# Fitting a helical minibinder to a YbaK domain

How can a helix, whose backbone hydrogen bonds are largely spent on itself, engage a surface that mixes exposed loop backbone, hydrophobic patches and charged groups? Its side chains must do most of the work, matching each patch in both size and polarity. That was the problem posed to an 85-residue minibinder by the target, a YbaK/aminoacyl-tRNA synthetase-associated domain-containing protein from Actinomycetes. All structures and binding outcomes described here were computed rather than measured.

Target sequence: MSTPHERVIDYLTDAGIPFEVIEHPPAASAEEYSRVVGSQLSQQAKALLLRRYKREGGKDLIIHALPGDARGDLGELAGPLQAKRLRLASVAELEAATGCHFGELPSIGSIFDLPLSVDARLLEQDRVFFNAGRLDRSVVVNLNEVSRIEAPIVVGA

Starting binder: SRRVRETAAYLQSRFRAARARTEAIMKRFAGMAEEDRKAFIYPLNHLHQLLDLVPGANAQGLEDIREALEAVEARVSRLEQKQKQ

A model of the two together, with the target as the first chain:
């Protein structure tokens, strides 16, 4: 059974997406993360797993990626994500759906059979940095390459 | 509304306090093993994600955040107690 990190690497490799792998100390904040990987905050993709309650009933989970210098506004996200209500997924929901802990979640949905949404500002960056299934491993990619495969909901265009 | 904004400010203050407690322990034990550091880093990442969502939360969202914060605070307290033993 592959680990989340192995799934990220296999996904990028199998898709032929150019990427770099960075080994770094675990970080506890966006500012610390950008320092240890050598990025700007605007180049960091923070992946949030959201519990989505759908307007017509039912619920699912969706990964939403936003820049390191941005905050999430669940009220503004509800419309584009076709949600009646959104909340951050619990520890149990995150682990069960992805095998990740907080801070480890990559900005890729298909490896977990989850939908993806991305903040449009991340698609303006040539190099986007995000944790690759481990606190001490990240990848650097052009998120547009990932988005061609993932077909995410793009928010904030 | 004013009540929602007051609740958000209160929760942000509690987040800052929980973060400060966690960071103090990590600083005090700068030589701790990576596995022990993860035990503090995971809740800090959780707190930061919750904090990112506070500004846009409505009353239900703030209640969800409050419940999650209480769980994190309990976990931080347990870790603090373990470090004292």
């Amino acid at each position: 059974m592959s680990t989340p990190h192995e799934r990220v690497i296999d996904y990028l490799t199998d898709a032929g997406i150019p990427f770099e792998v960075i080994e770094h100390p675990p970080a506890a904040s966006a500012e610390e993360y950008s320092r240890v990987v050598g990025s700007q905050l605007s180049q960091q993709a923070k992946a949030l797993l959201l519990r989505r309650y759908k307007r017509e009933g039912g619920k699912d989970l969706i990964i939403h990626a936003l820049p390191g210098d941005a905050r999430g506004d669940l009220g503004e996200l509800a419309g584009p994500l076709q949600a009646k209500r959104l909340r951050l997924a619990s520890v149990a929901e995150l682990e069960a759906a992805t095998g990740c802990h907080f801070g480890e979640l990559p900005s890729i949905g298909s490896i977990f059979d989850l939908p993806l949404s991305v903040d449009a500002r991340l698609l303006e960056q040539d190099r986007v940095f995000f944790n690759a299934g481990r606190l001490d491993r990240s990848v650097v990619v052009n998120l547009n390459e990932v988005s061609r495969i993932e077909a995410p909901i793009v928010v904030g265009a | 509304s004013r009540r929602v904004r007051e609740t958000a400010a209160y929760l942000q203050s509690r987040f800052r306090a929980a973060r400060a407690r966690t960071e103090a322990i990590m600083k005090r034990f700068a030589g701790m093993a990576e596995e022990d550091r993860k035990a503090f880093i995971y809740p800090l990442n959780h707190l930061h994600q919750l904090l990112d969502l506070v500004p846009g939360a409505n009353a239900q969202g703030l209640e969800d955040i409050r419940e999650a914060l209480e769980a994190v605070e309990a976990r931080v307290s347990r870790l603090e107690q373990k470090q004292k033993q």

The binder met the target with its second helix. Each mutant carried a substitution in the binder and was compared with the working design, meaning the best sequence up to that point.

## 1. Leu44Ile

Leu44Ile was predicted to weaken binding and was dropped. Both side chains rested against target Ala28, but in the mutant the neighboring binder residue, Asn45, moved its hydrogen bond from the backbone of target Ala27 to that of Phe102. Isoleucine branches closer to the backbone than leucine, which may have nudged the helix out of position.

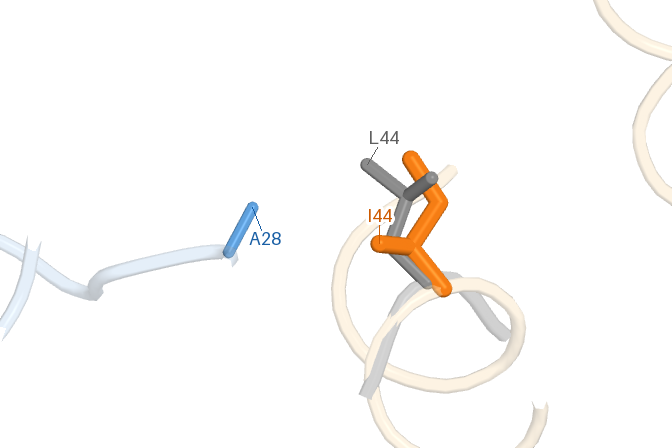
Leu44Ile beside target Ala28, with the old side chain in gray, the new one in orange and the target in blue. Here and below, any dashes link polar atoms that lie close in one sampled model; only those that persist from model to model count as bonds in the text.

## 2. Gln49Trp

The modelled grip of the Gln49Trp mutant loosened, so glutamine stayed. It had lain against target Leu48, Leu88 and Phe102, whereas tryptophan gave up Leu88 and reached target Ala47 and Leu94. Hydrophobic surroundings might seem to suit an indole, but the rigid ring probably fitted less well than a slender, flexible chain.

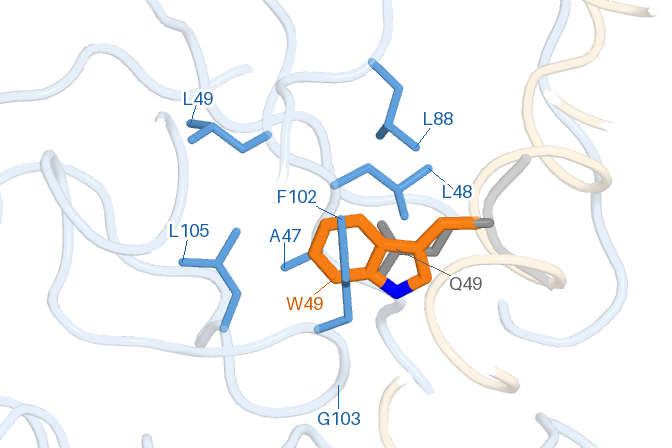
Gln49Trp among target residues including Ala47, Leu48, Leu88 and Phe102.

## 3. Arg37Phe

For Arg37Phe, the computed call was no real difference, and arginine remained. It had no stable partner on the target, while phenylalanine reached target Pro26. However, binder Asn45 and His48 lost their hydrogen bonds to the backbone of target Ala27 and Ala28, even as both settled against Ala28. The gains and losses may have cancelled.

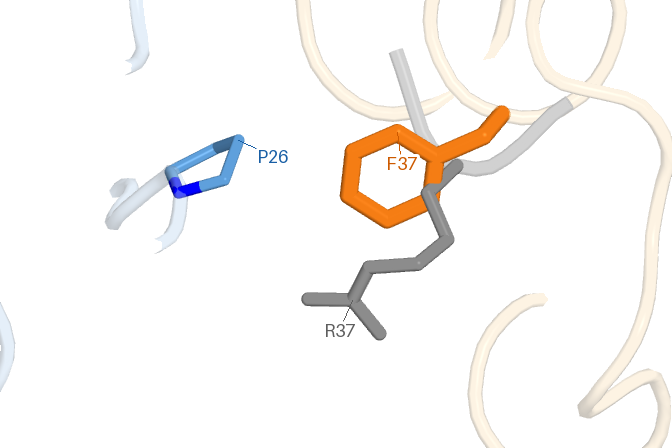
Arg37Phe with target Pro26.

## 4. Gly56Leu

The prediction was that Gly56Leu weakened binding greatly, and it was discarded. Glycine had only grazed target Asp73, and leucine found no lasting contact at all. A bulky side chain may have hindered the approach of this part of the helix, although the contacts alone did not explain so large a loss.

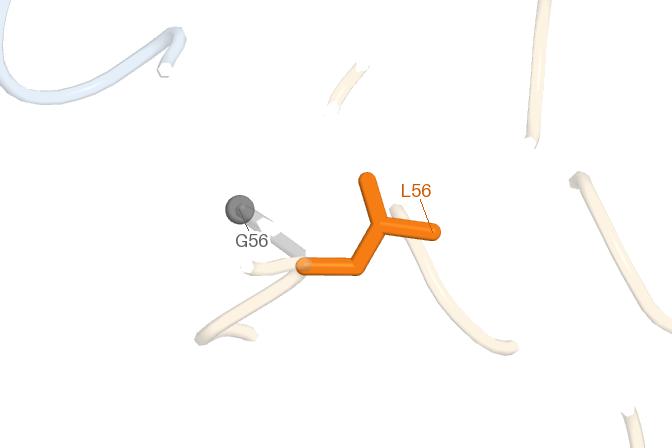
Gly56Leu with the old binder laid onto the new pose and no target residue near enough to draw.

## 5. Asp52Thr

The predicted hold of the Asp52Thr mutant slackened, so aspartate was retained. Its salt bridge with target Lys46 became a hydrogen bond from threonine, which also touched target Leu66, and the backbone hydrogen bond to target Gly72 survived. Binder His48 meanwhile switched its hydrogen bond from the backbone of target Ala28 to that of Ala30. A neutral hydroxyl was probably a poorer partner for the lysine than a carboxylate.

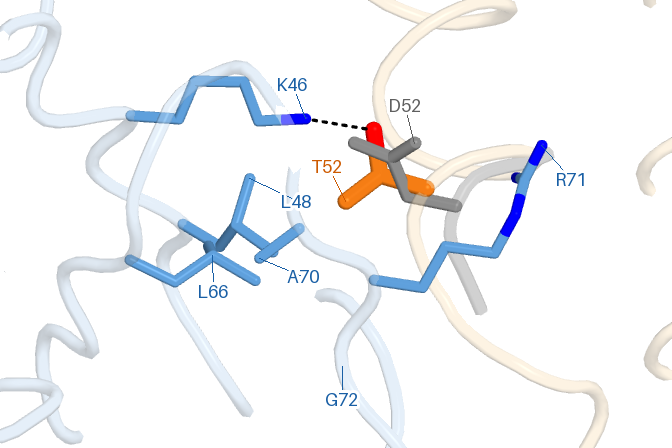
Asp52Thr with target residues including Lys46, Leu66, Arg71 and Gly72.

## 6. Gly56Ser

For Gly56Ser, the computed call was better, and this mutant became the working design. Where glycine had brushed target Asp73, serine lightly met target Leu74 and Gly75. Elsewhere, binder Met26 and Asn45 gained contact with target Ala28, and binder Leu53 formed a backbone hydrogen bond to target Arg71, while binder Gln49 and Leu53 left target Leu88. A small polar side chain apparently allowed a favorable resettling of the helix that leucine had not.

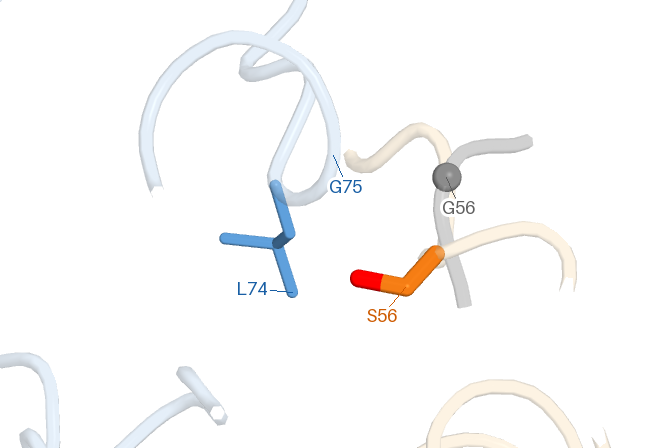
Gly56Ser near target Leu74 and Gly75, with the old binder laid onto the new pose.

## 7. His46Tyr

His46Tyr was predicted to weaken binding relative to the new working design and was not kept. Histidine had leaned on target Phe102. Tyrosine preserved that contact and added target Leu88 and Val91, and binder Leu53 also regained Leu88. These additions did not account for the decline, a reminder that touching more of a target need not mean fitting it better.

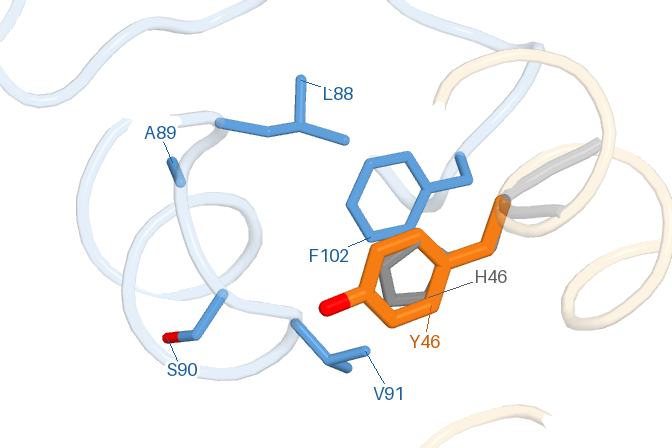
His46Tyr with target residues including Leu88, Val91 and Phe102.

## 8. His48Asn

The modelled grip of the His48Asn mutant tightened, and the substitution joined Gly56Ser in the working design. Asparagine kept the hydrogen bond to the backbone of target Ala28 but shed histidine's contact with target Ser29. Binder Lys38 now met target Leu135, and binder Asp52 and Pro55 lay against target Arg71. In exchange, binder Met26 left Ala28, and binder Asp52 and Leu53 lost their backbone hydrogen bonds to target Gly72 and Arg71, respectively. The compact amide may have satisfied the same loop while letting the helix sit more comfortably.

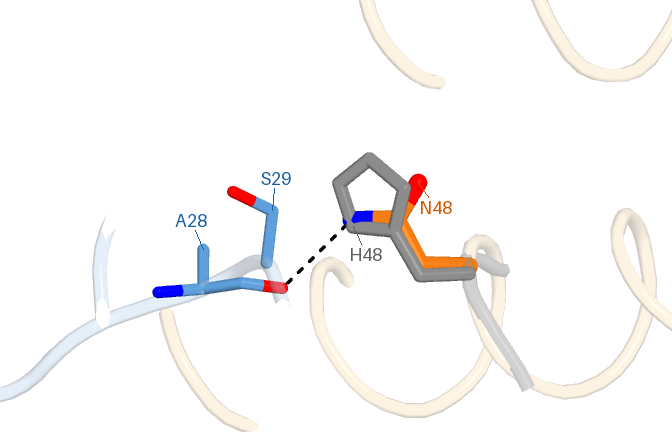
His48Asn beside target Ala28 and Ser29.

## 9. Asn45His

For Asn45His, the predicted verdict was worse, and asparagine stayed. Both residues formed a hydrogen bond to the backbone of target Ala27 and nestled against target Ala28, Phe102 and Gly103, so the contacts offered no explanation. One possibility is that the space between these loops suited an amide better than a larger ring.

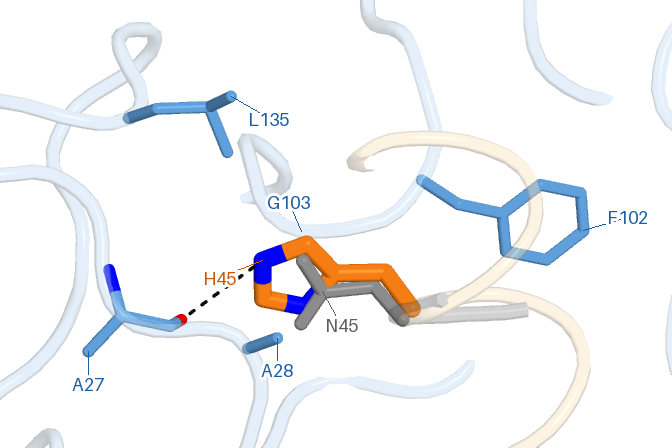
Asn45His among target Ala27, Ala28, Phe102, Gly103 and Leu135.

## 10. Leu53Tyr

The computation suggested that Leu53Tyr weakened binding, so it was set aside. Tyrosine retained leucine's contacts with target Gly72 and Leu74 and added target Leu48 and Asp73, but binder Pro55 parted from target Arg71. The longer, hydroxyl-tipped side chain may have displaced the adjoining stretch of the binder.

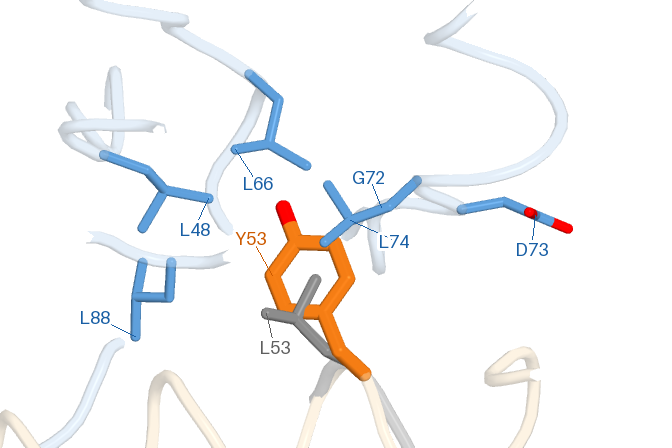
Leu53Tyr with target residues including Leu48, Gly72, Asp73 and Leu74.

## 11. Lys38Trp

The predicted grip of the Lys38Trp mutant neither tightened nor loosened appreciably, and lysine was kept. Both residues touched target Leu135, and tryptophan also spread over target Pro26 and Asp136. This position probably lay at the rim of the interface, where a large ring could be accommodated without adding much.

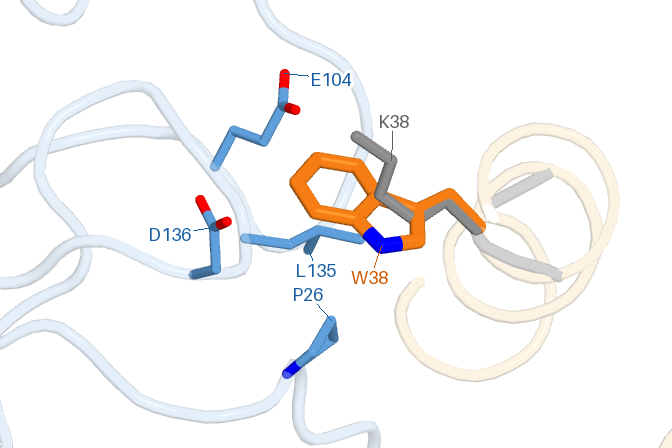
Lys38Trp with target Pro26, Glu104, Leu135 and Asp136.

## 12. Tyr42Arg

For Tyr42Arg, the computed call was about even, leaving the working design unchanged. Tyrosine had covered target His101, Glu104 and Leu135, with a hydrogen bond to Glu104. Arginine kept His101 and formed a salt bridge with Glu104, but lost Leu135. Binder Lys38 gained contact with target Pro26 and a salt bridge with target Asp136, while approaching the like charge of target Arg134. The new ion pairs may only have offset that repulsion and the lost aromatic surface.

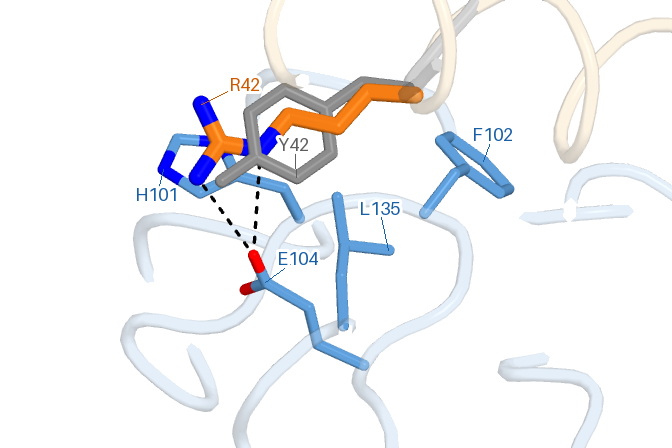
Tyr42Arg with target His101, Phe102, Glu104 and Leu135.

## 13. Glu34Arg

Glu34Arg was predicted to leave binding essentially unchanged and was not adopted. Neither side chain engaged the target consistently, which probably explains why even a reversal of charge mattered so little.

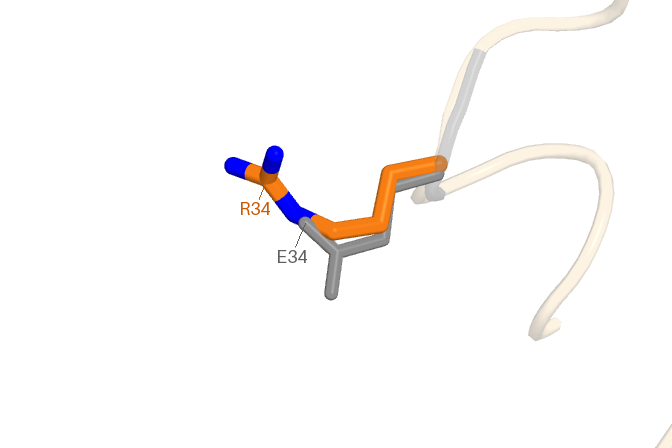
Glu34Arg, with no target residue close enough to be shown.

## 14. Asn45Ser

The modelled hold of the Asn45Ser mutant loosened sharply, and it was rejected. Serine still touched target Phe102 but lost the hydrogen bond to target Ala27 and the contacts with target Ala28 and Gly103. Farther along, binder Asp52 and Pro55 no longer rested on target Arg71, and binder Ser56 lost the hydrogen bond that it made to the backbone of target Gly72 in the working design. New links from binder Leu51 and Val54 to Arg71, and from Asp52 to Gly72, evidently did not compensate. Serine was probably too short to span a gap for which histidine may have been too large.

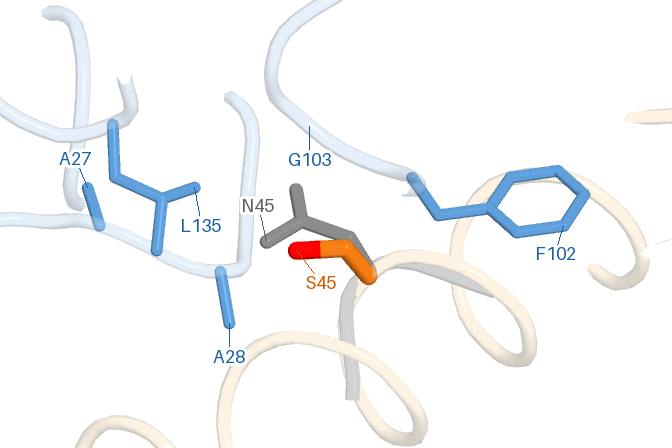
Asn45Ser among target Ala27, Ala28, Phe102, Gly103 and Leu135.

## 15. Gln60Phe

For Gln60Phe, in the third helix, the computed call was far worse, so glutamine remained. Both side chains lay against target Arg85. However, binder Asn45 drew away from target Ala28, binder Asp52 no longer rested on target Arg71, and binder Ser56 lost its hydrogen bond to target Gly72. Binder Glu34 also approached the like-charged target Asp136. Binder Gln49 recovered target Leu88, and Asp52 its backbone bond to Gly72, but replacing a polar amide with a nonpolar ring appeared to unsettle the interface overall.

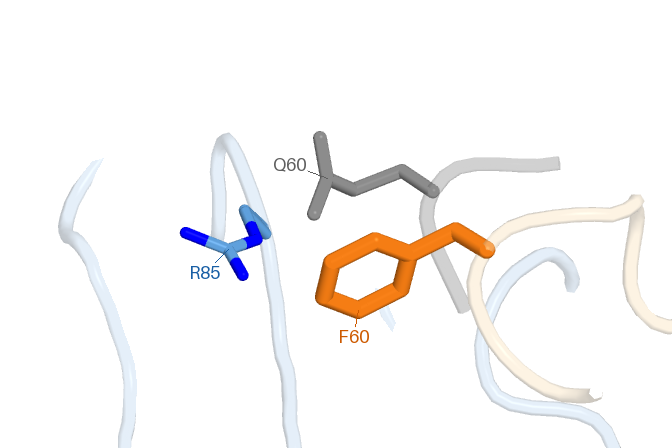
Gln60Phe beside target Arg85.

## 16. Arg75Gln

The prediction was that Arg75Gln left binding much as it had been, and it was not carried forward. From the third helix, arginine had skimmed target Val91, Glu95 and His101, while glutamine skimmed only Val91. Such glancing contacts presumably contributed little.

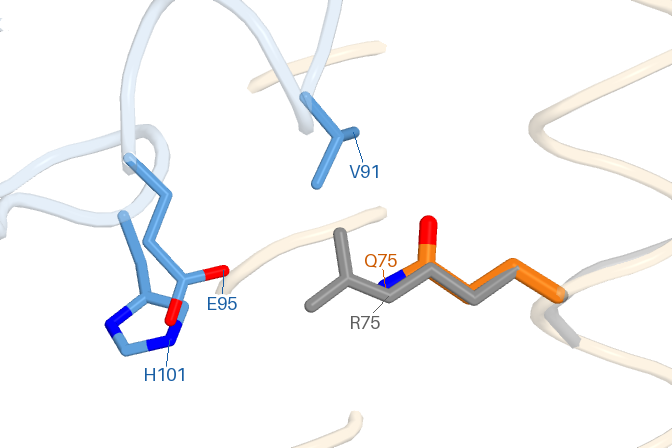
Arg75Gln near target Val91, Glu95 and His101.

## The resulting design and what the predictions favored

The best design combined Gly56Ser/His48Asn and was predicted to bind far better than the starting sequence, with a confidently modelled interface.

Final binder: SRRVRETAAYLQSRFRAARARTEAIMKRFAGMAEEDRKAFIYPLNHLNQLLDLVPSANAQGLEDIREALEAVEARVSRLEQKQKQ

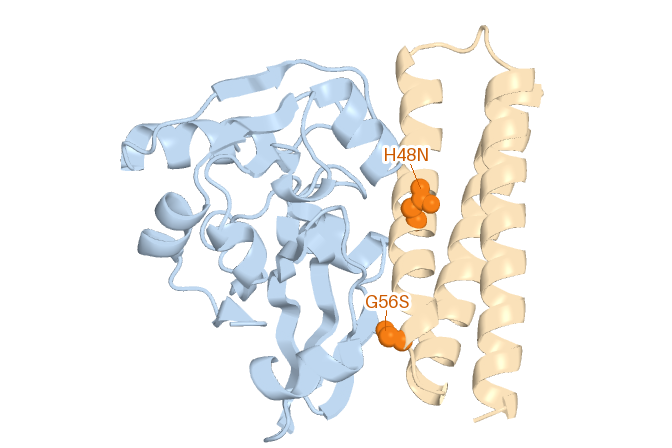
The whole final complex, with the target in pale blue, the binder in pale orange and the side chains changed by His48Asn/Gly56Ser as orange spheres.

The predictions favored a binder whose second helix offered compact polar groups to the target's loop backbone: asparagine at positions 45 and 48 for target Ala27 and Ala28, and serine at 56 for target Gly72. They also favored aspartate at binder position 52, which ended up forming salt bridges with target Lys46 and Arg71.

Around these anchors, moderately sized side chains were preferred. Binder Leu44 covered target Ala28, binder His46 and Gln49 met target Phe102, and binder Leu53 met target Leu74. On the third helix, polar Gln60 suited target Arg85. Binder Ile41, Leu50, Pro55 and Asp64 also lined the interface, the last pairing with Arg85, but were never varied. Binder position 42 accepted tyrosine or arginine opposite target Glu104, and the substitutions tried at 34, 37, 38 and 75 made little difference.

The predictions argued against larger aromatic residues at binder positions 45, 46, 49 and 53, isoleucine at 44 and neutral threonine at 52. They argued most strongly against shortening Asn45, placing bulky leucine at 56 or putting phenylalanine at 60.